# Mutations in an antibody Fv against a bacterial thioredoxin-fold protein

An isoleucine, directly following a pair of closely spaced cysteines, stood out at the site addressed on this bacterial thioredoxin fold domain-containing protein. Nothing was measured experimentally; all structures and binding outcomes were computed.

Target sequence: MQSSDKLIIVKFVAPHCGSCITLKPVLEQLATEYADRLHLVEIDIVEETEMAIELGIRNAPTVVLFKQQQELARIAGLKPKKQYLEMVQQAL

Starting Fv: VH: QVQLVQSGAEVKKPGASVKVSCKASGYTLTDHFVHWVRQAPGQGLEWIGEFVPKYDVTNYNEKFKSKATMTVDTSTNTAYMELSSLRSEDTAVYYCASRNIYLATGGMQYWGQGTLVTVSS VL: DIQMTQSPSSLSASVGDRVTITCSASSSDVIFYWYQQKPGKAPKLLIYDADTLQSGVPSRFSGSGSGTDYTFTISSLQPEDIATYYCQQELDDPTTFGQGTKVEIK

Modelled complex:
Amino acid sequence: MQSSDKLIIVKFVAPHCGSCITLKPVLEQLATEYADRLHLVEIDIVEETEMAIELGIRNAPTVVLFKQQQELARIAGLKPKKQYLEMVQQAL
Amino acid sequence: QVQLVQSGAEVKKPGASVKVSCKASGYTLTDHFVHWVRQAPGQGLEWIGEFVPKYDVTNYNEKFKSKATMTVDTSTNTAYMELSSLRSEDTAVYYCASRNIYLATGGMQYWGQGTLVTVSS
Amino acid sequence: DIQMTQSPSSLSASVGDRVTITCSASSSDVIFYWYQQKPGKAPKLLIYDADTLQSGVPSRFSGSGSGTDYTFTISSLQPEDIATYYCQQELDDPTTFGQGTKVEIK
């Protein structure tokens, strides 16, 4: 799969996370709006514990923005839609 | 007119079940999270759980997981909560509430008028 | 569960007074909401995201705070503001409410 120029939003989630459910439609809407330039990935921190520790993921949900394997920004916890939109727009 | 209208008050005996309805008008529940909240007489608010119709996903407060069953009928735009094995301590006003799914931090925007469920022998 | 400590449990004030209610969460960086519940009525959302007024809510209501400590203010109490006020957190399941603050007119 080739998408070297796309932004990648990684949504770190946990089991039984109400805030993760709350955030889901917000991020899906953003990914749809910017489909040619943005890819959404969801990672369960229980299943990917080593990655979560290496990235310093302390709570769910945490959203991390990558481009070409480099972290550009992150938002820990549930925040207003505007913050996610601004984070993405700034990196496009 | 945007509103949530709940079914009428119920009187039940211990051990019975009750099903409370919550019909939305002026908007589609599929675009909302549906919450259920109870308030015992003279007490504060206690969250029972939420249903997300778009994803057909429920998220219960662990305290209520074996007590409550939440569903939504999208064809009638009506949410339901069934309470089983009723006890006197389940006597409360039960509210439905909703929040637009595209507002991450919008709170419970709309509330039903409440349904009093009284459990007495 | 995140515990919410709301203070005071009740207060009496005169029309025109500034009223302040506080709420502390046992965990930091929660999302905070404030609700008004008049006697015999459903709760009504006043403030979301700690400090943002819901559409149609009078500007005498405001909220502030961050971390664990949050404040709700009525700048000039009106007779129609007689109610119980609740804070709510949203971060961990279950979402929880403060125990409420009953506001009365002297």

Numbering was sequential along each chain. Antibody residues are marked heavy or light, and all others belong to the target. Initially, heavy Phe33, heavy Val52 and heavy Asn59 surrounded that isoleucine, Ile21, while heavy Arg99 and light Glu90 hydrogen-bonded to Thr22 on the same helix. CDR-H3 and the light chain also reached the loop bearing Leu78, Lys79 and Pro80. Each candidate was built from and compared with the template, the best design so far.

## 1. Light Ile31Gln

Light Ile31Gln was predicted to impair binding. The CDR-L1 isoleucine had rested against Leu78, and the candidate could not be placed reliably. A polar amide probably suited that leucine less well.

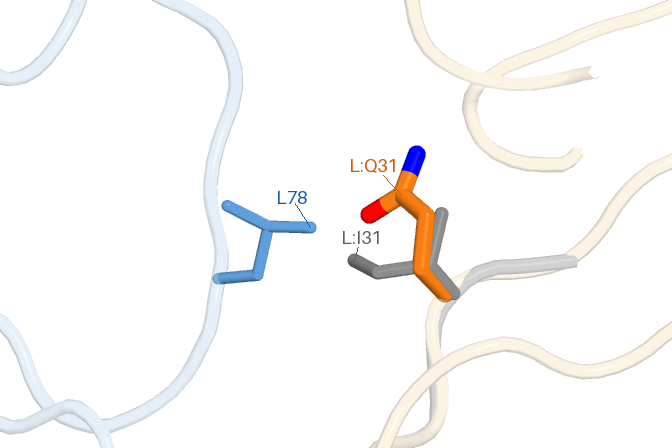
Light Ile31Gln overlaid on the template's pose, with the old side chain gray, the new orange and target Leu78 blue. In every panel, a dashed line is a polar contact in that particular model; only those that persist from model to model count as bonds in the text.

## 2. Light Leu91Phe

Light Leu91Phe left computed binding about level and was not kept. Both residues hydrogen-bonded to Ser19 through the CDR-L3 backbone, which plausibly made the side chain secondary.

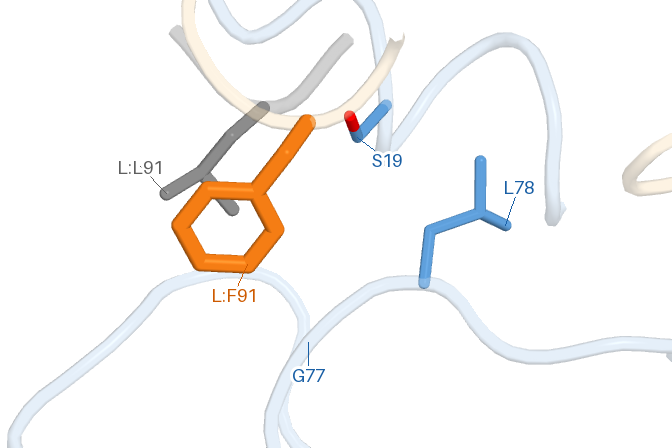
Light Leu91Phe with target Ser19, Gly77 and Leu78.

## 3. Heavy Tyr55Asn/light Ile31Val

With heavy Tyr55Asn/light Ile31Val, computed binding went down sharply. The CDR-H2 tyrosine had lain along Lys24, Pro25 and Glu28, hydrogen-bonding to the last, and the isoleucine had met Leu78. Shorter side chains may have fallen out of reach, but the pose was uncertain and neither mutation was tested alone.

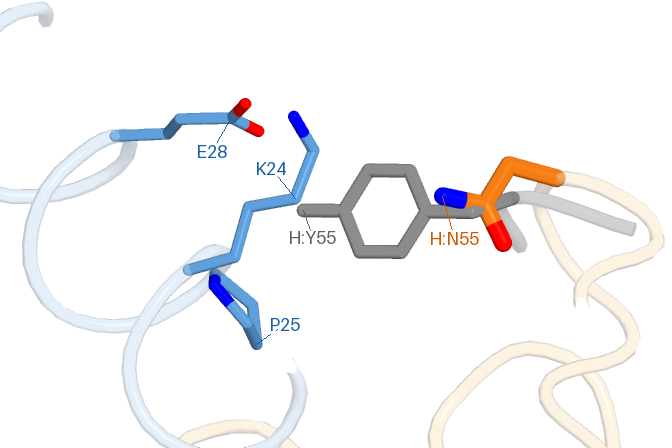
Heavy Tyr55Asn overlaid on the template's pose, with target Lys24, Pro25 and Glu28.

## 4. Heavy Ile101Tyr/light Leu91Lys

Heavy Ile101Tyr/light Leu91Lys underperformed in silico. The CDR-H3 isoleucine had contacted Pro25, and the leucine's backbone had bonded to Ser19. No dependable arrangement emerged, and either the added bulk or the new charge could have been responsible.

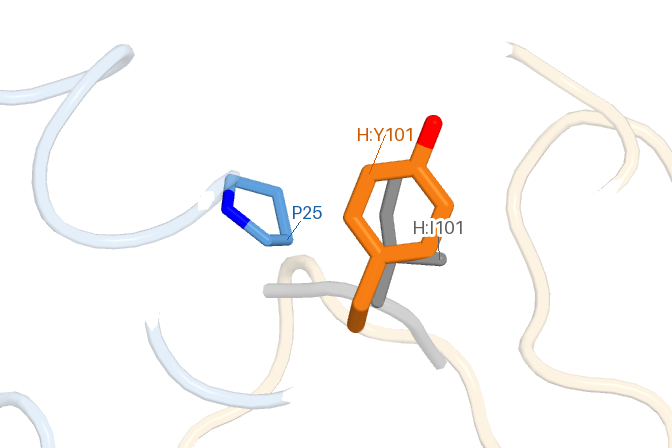
Heavy Ile101Tyr overlaid on the template's pose, with target Pro25.

## 5. Light Ile31Val/light Glu90Arg

Light Ile31Val/light Glu90Arg gave a better predicted binder, which became the template. In CDR-L3, arginine preserved the glutamate's hydrogen bond to Thr22 but not its packing against Leu78, which valine only grazed. These contacts did not explain the gain, and neither mutation could be credited separately.

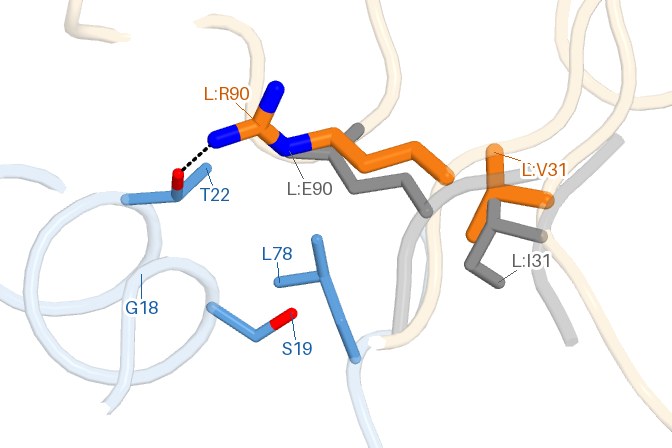
Light Ile31Val/light Glu90Arg with target Gly18, Ser19, Thr22 and Leu78.

## 6. Heavy Phe33Tyr

Heavy Phe33Tyr was predicted to impair binding severely. The CDR-H1 phenylalanine had covered Ile21 and Thr22, whereas the candidate's placement was unreliable. The snug fit against the helix may have left no room for a hydroxyl.

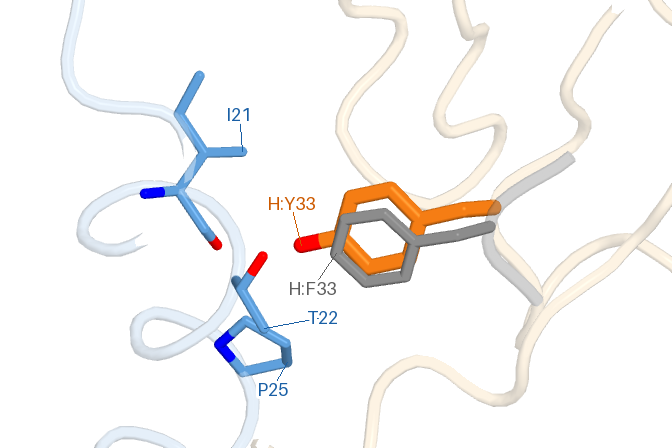
Heavy Phe33Tyr with target Ile21, Thr22 and Pro25.

## 7. Heavy Tyr102Lys

Heavy Tyr102Lys outperformed the template in silico and was carried forward. The CDR-H3 tyrosine had leaned on Pro25 and Gln29; lysine merely brushed Pro25, and the Fv shifted. Heavy Phe33 gained packing with Gly18, heavy Val52 with Ile21 and heavy Val57 with His16, while heavy Tyr55 left Lys24 and Pro25 and lost its bond to Glu28. The benefit probably came from this repositioning toward the start of the helix.

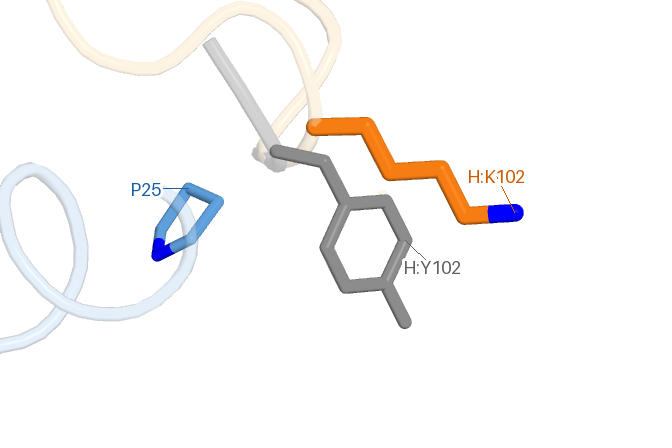
Heavy Tyr102Lys with target Pro25, the earlier binder overlaid on the candidate's pose.

## 8. Heavy Glu50Ile

Heavy Glu50Ile produced a much poorer predicted binder, with no trustworthy pose. The CDR-H2 glutamate had only skimmed Gly18, too little to explain the loss. It may instead have supported neighbouring antibody side chains.

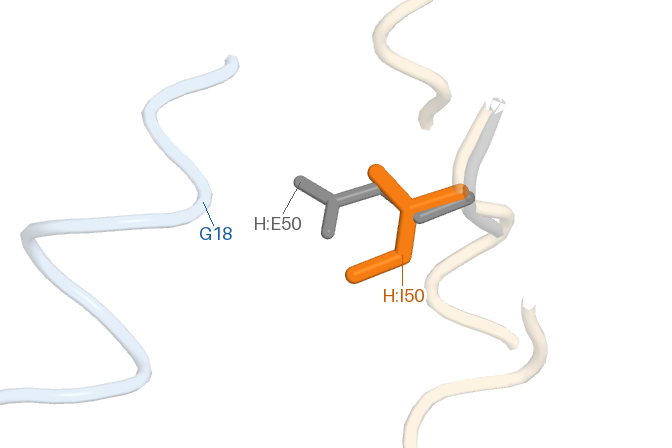
Heavy Glu50Ile overlaid on the template's pose, with target Gly18.

## 9. Heavy Phe33Thr

After heavy Phe33Thr, computed binding went down steeply. The ring had spanned Gly18, Ile21 and Thr22, and without it the complex was poorly defined. Together with the tyrosine result, this suggested a need for a large, wholly nonpolar side chain.

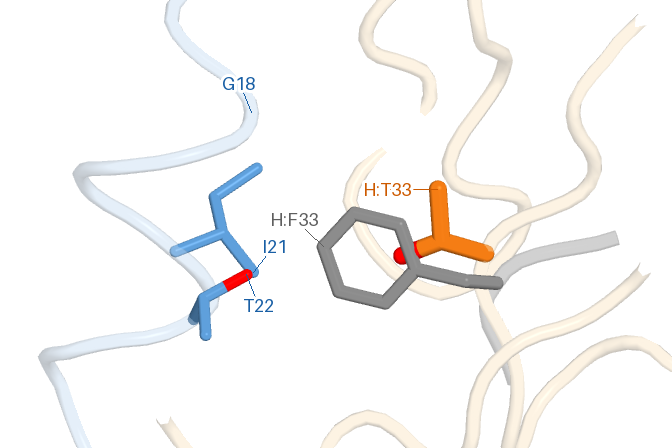
Heavy Phe33Thr with target Gly18, Ile21 and Thr22.

## 10. Heavy Tyr55Lys

Heavy Tyr55Lys greatly underperformed in silico. The tyrosine now sat against Ile21, and the candidate found no convincing orientation. Lysine, like asparagine earlier, lacked the broad ring that seemed to suit this helix.

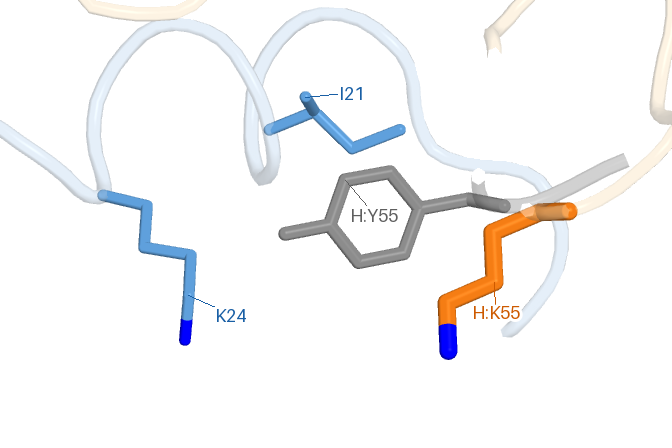
Heavy Tyr55Lys overlaid on the template's pose, with target Ile21 and Lys24.

## 11. Light Arg90Phe

Light Arg90Phe was predicted to impair binding markedly. Arginine lay against Leu78 in this template, but phenylalanine could not be positioned with confidence. A rigid ring may have been a poor substitute for a flexible chain with a polar tip.

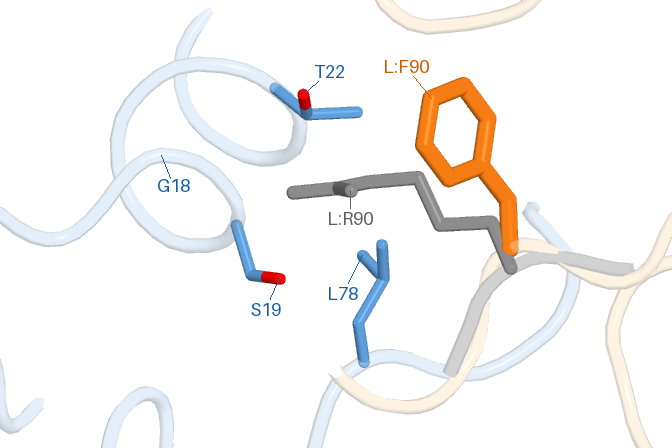
Light Arg90Phe overlaid on the template's pose, with target Gly18, Ser19, Thr22 and Leu78.

## 12. Light Arg90Met

Light Arg90Met made a far poorer predicted binder, with an uncertain pose. Methionine could in principle have mimicked arginine's packing against Leu78, so the charged, hydrogen-bonding tip, absent from phenylalanine too, probably mattered.

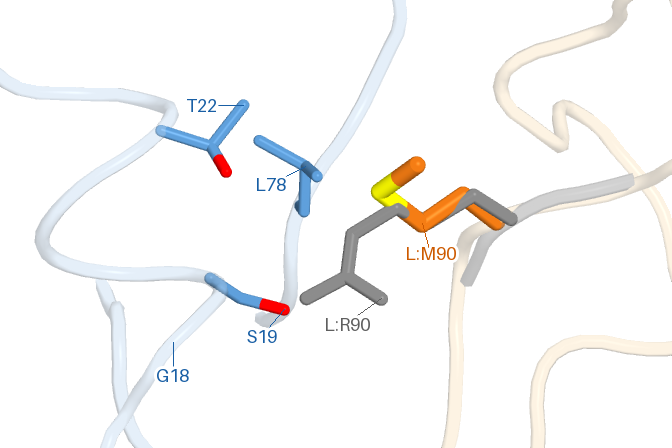
Light Arg90Met with target Gly18, Ser19, Thr22 and Leu78.

## 13. Heavy Ala104Gly

With heavy Ala104Gly, computed binding went up, and the mutation joined the template. Both CDR-H3 residues made only glancing contact with Thr22, Pro25 and Val26, but light Asp92 gained a hydrogen bond to the Leu78 backbone. Glycine's small size or flexibility may have let the Fv settle more closely.

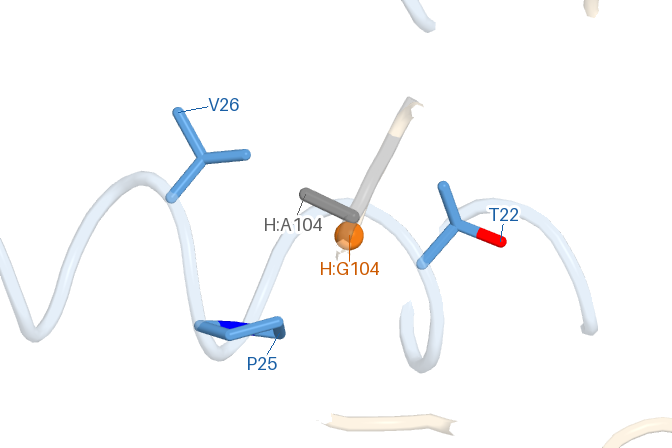
Heavy Ala104Gly with target Thr22, Pro25 and Val26.

## 14. Light Val31Leu/light Phe32Leu

Light Val31Leu/light Phe32Leu roughly matched the template in silico and was set aside. Light Leu31 kept valine's contacts with Leu78, Lys79 and Pro80, and neither residue at light 32 engaged the target consistently. Light Asp92 lost its bond to the Leu78 backbone without evident net cost.

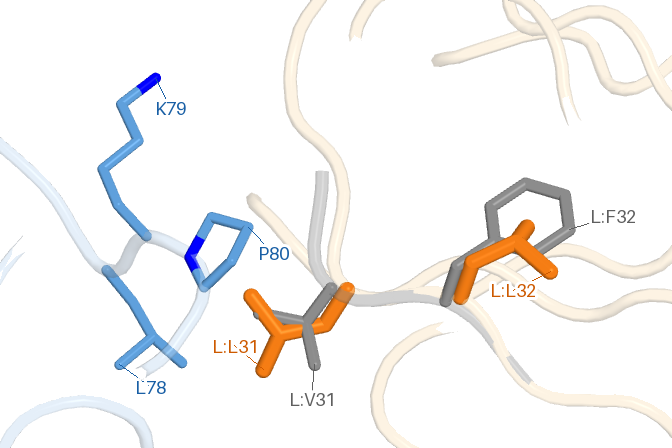
Light Val31Leu/light Phe32Leu with target Leu78, Lys79 and Pro80.

## 15. Heavy Thr105Glu

Heavy Thr105Glu yielded a poorer predicted binder. The CDR-H3 threonine had lightly touched Thr22, Val26 and Lys81; glutamate pressed against Pro80 and Lys81 and hydrogen-bonded to the Lys81 backbone. The closer contact did not account for the decline, though partly burying a carboxylate may have been costly.

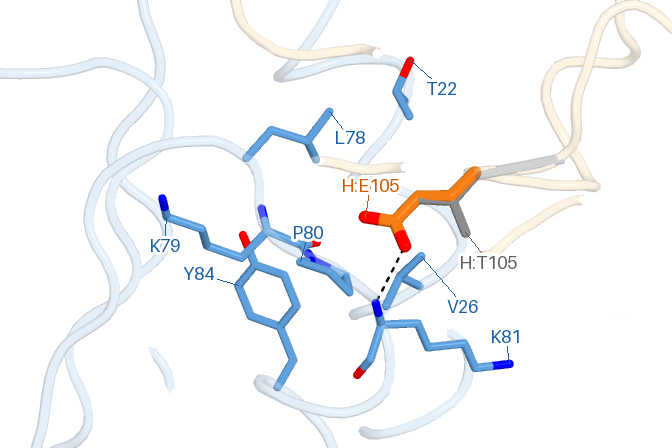
Heavy Thr105Glu with target Thr22, Val26, Pro80 and Lys81.

## 16. Light Asp92Tyr

Light Asp92Tyr sent computed binding far down. The CDR-L3 aspartate had bridged Ser19 and the Leu78 backbone with hydrogen bonds, whereas tyrosine scarcely reached Ser19. The Fv moved, parting heavy Phe33 from Gly18, and heavy Val52 and heavy Tyr55 from Ile21. The compact polar bridge apparently helped hold both chains in place.

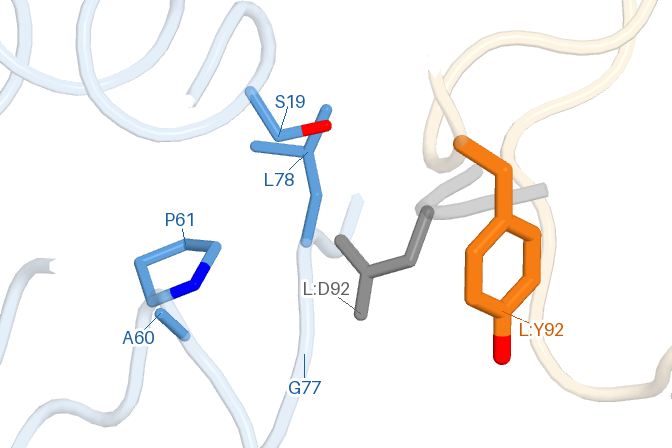
Light Asp92Tyr with target Ser19, Ala60, Pro61, Gly77 and Leu78.

## 17. Heavy Val57Tyr

Heavy Val57Tyr was predicted to leave binding essentially unchanged and was not adopted. The CDR-H2 tyrosine retained valine's contacts with His16 and Ile21, added Cys17 and Gly18, and hydrogen-bonded to the Gly18 backbone. Heavy Val52 lost Ile21, perhaps offsetting those additions.

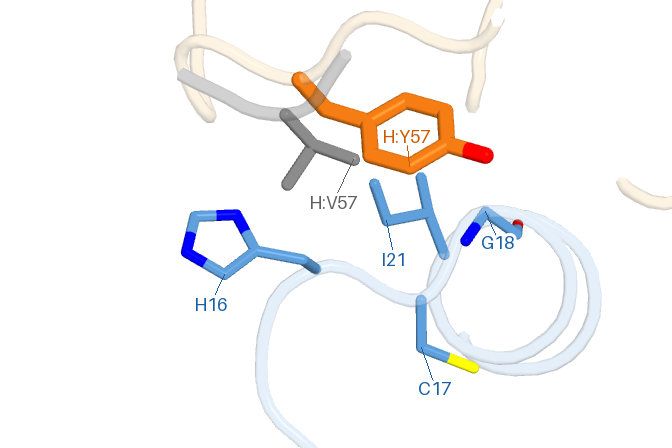
Heavy Val57Tyr with target His16, Cys17, Gly18 and Ile21.

## 18. Light Asp29Val/light Leu91Tyr

Light Asp29Val/light Leu91Tyr underperformed in silico by a wide margin. In CDR-L1, valine lost aspartate's faint contacts with Lys79, Pro80 and Gln83, while light Tyr91 met Gly77 instead of Lys79. Heavy Tyr55 gained Lys24, heavy Thr105 gained Leu78 and light Asp49 gained Pro80, but heavy Val52 left Ile21 and light Asp92 lost its Leu78 bond. The losses may have dominated, although neither mutation could be singled out.

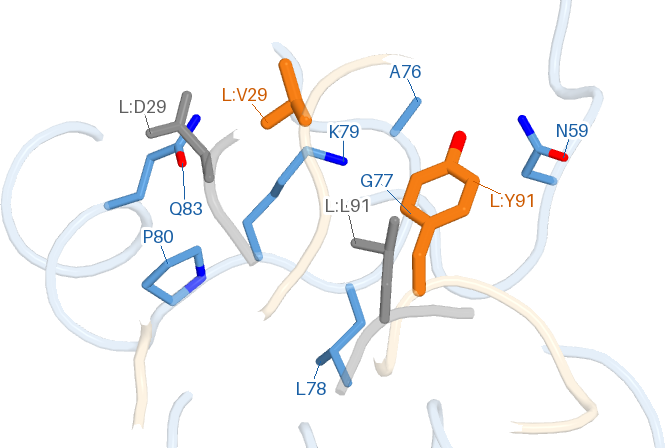
Light Asp29Val/light Leu91Tyr with target Gly77, Leu78, Lys79, Pro80 and Gln83.

## The resulting design and the target's preferences

The best design was candidate 13, carrying heavy Tyr102Lys/heavy Ala104Gly/light Ile31Val/light Glu90Arg. It was a far better predicted binder than the starting Fv, with an interface modelled at moderate confidence.

Final Fv: VH: QVQLVQSGAEVKKPGASVKVSCKASGYTLTDHFVHWVRQAPGQGLEWIGEFVPKYDVTNYNEKFKSKATMTVDTSTNTAYMELSSLRSEDTAVYYCASRNIKLGTGGMQYWGQGTLVTVSS VL: DIQMTQSPSSLSASVGDRVTITCSASSSDVVFYWYQQKPGKAPKLLIYDADTLQSGVPSRFSGSGSGTDYTFTISSLQPEDIATYYCQQRLDDPTTFGQGTKVEIK

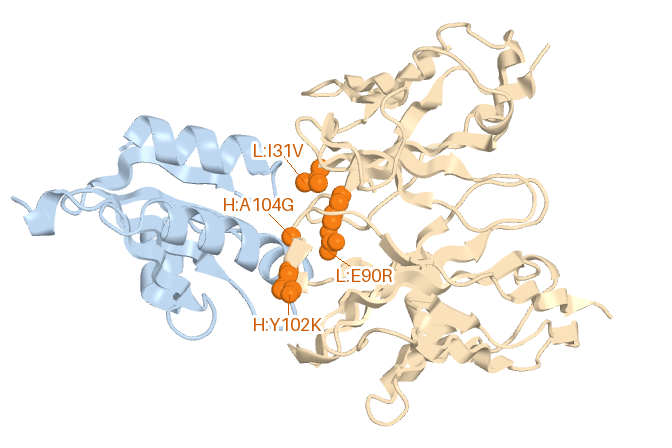
The final complex, with the target pale blue, the Fv pale orange and side chains differing from the start as orange spheres.

The predictions favored a hydrophobic cluster around Ile21, formed by heavy-chain Phe33, Val52, Tyr55, Val57 and Ile101, with heavy Arg99 hydrogen-bonding to Thr22. Heavy 33 did best as phenylalanine and heavy 55 as an aromatic residue, while heavy 57 tolerated tyrosine. In CDR-H3, lysine at heavy 102 and glycine at heavy 104 were preferred despite minimal direct contact.

Along Leu78 to Pro80, the models favored an aliphatic residue at light 31, arginine at light 90, and aspartate at light 92 linking that loop to Ser19. They argued against hydroxyl-bearing residues at heavy 33, nonpolar replacements at heavy 50 or light 90, a bulky ring at light 92 and glutamate at heavy 105. Additional contacts alone did not ensure better computed binding.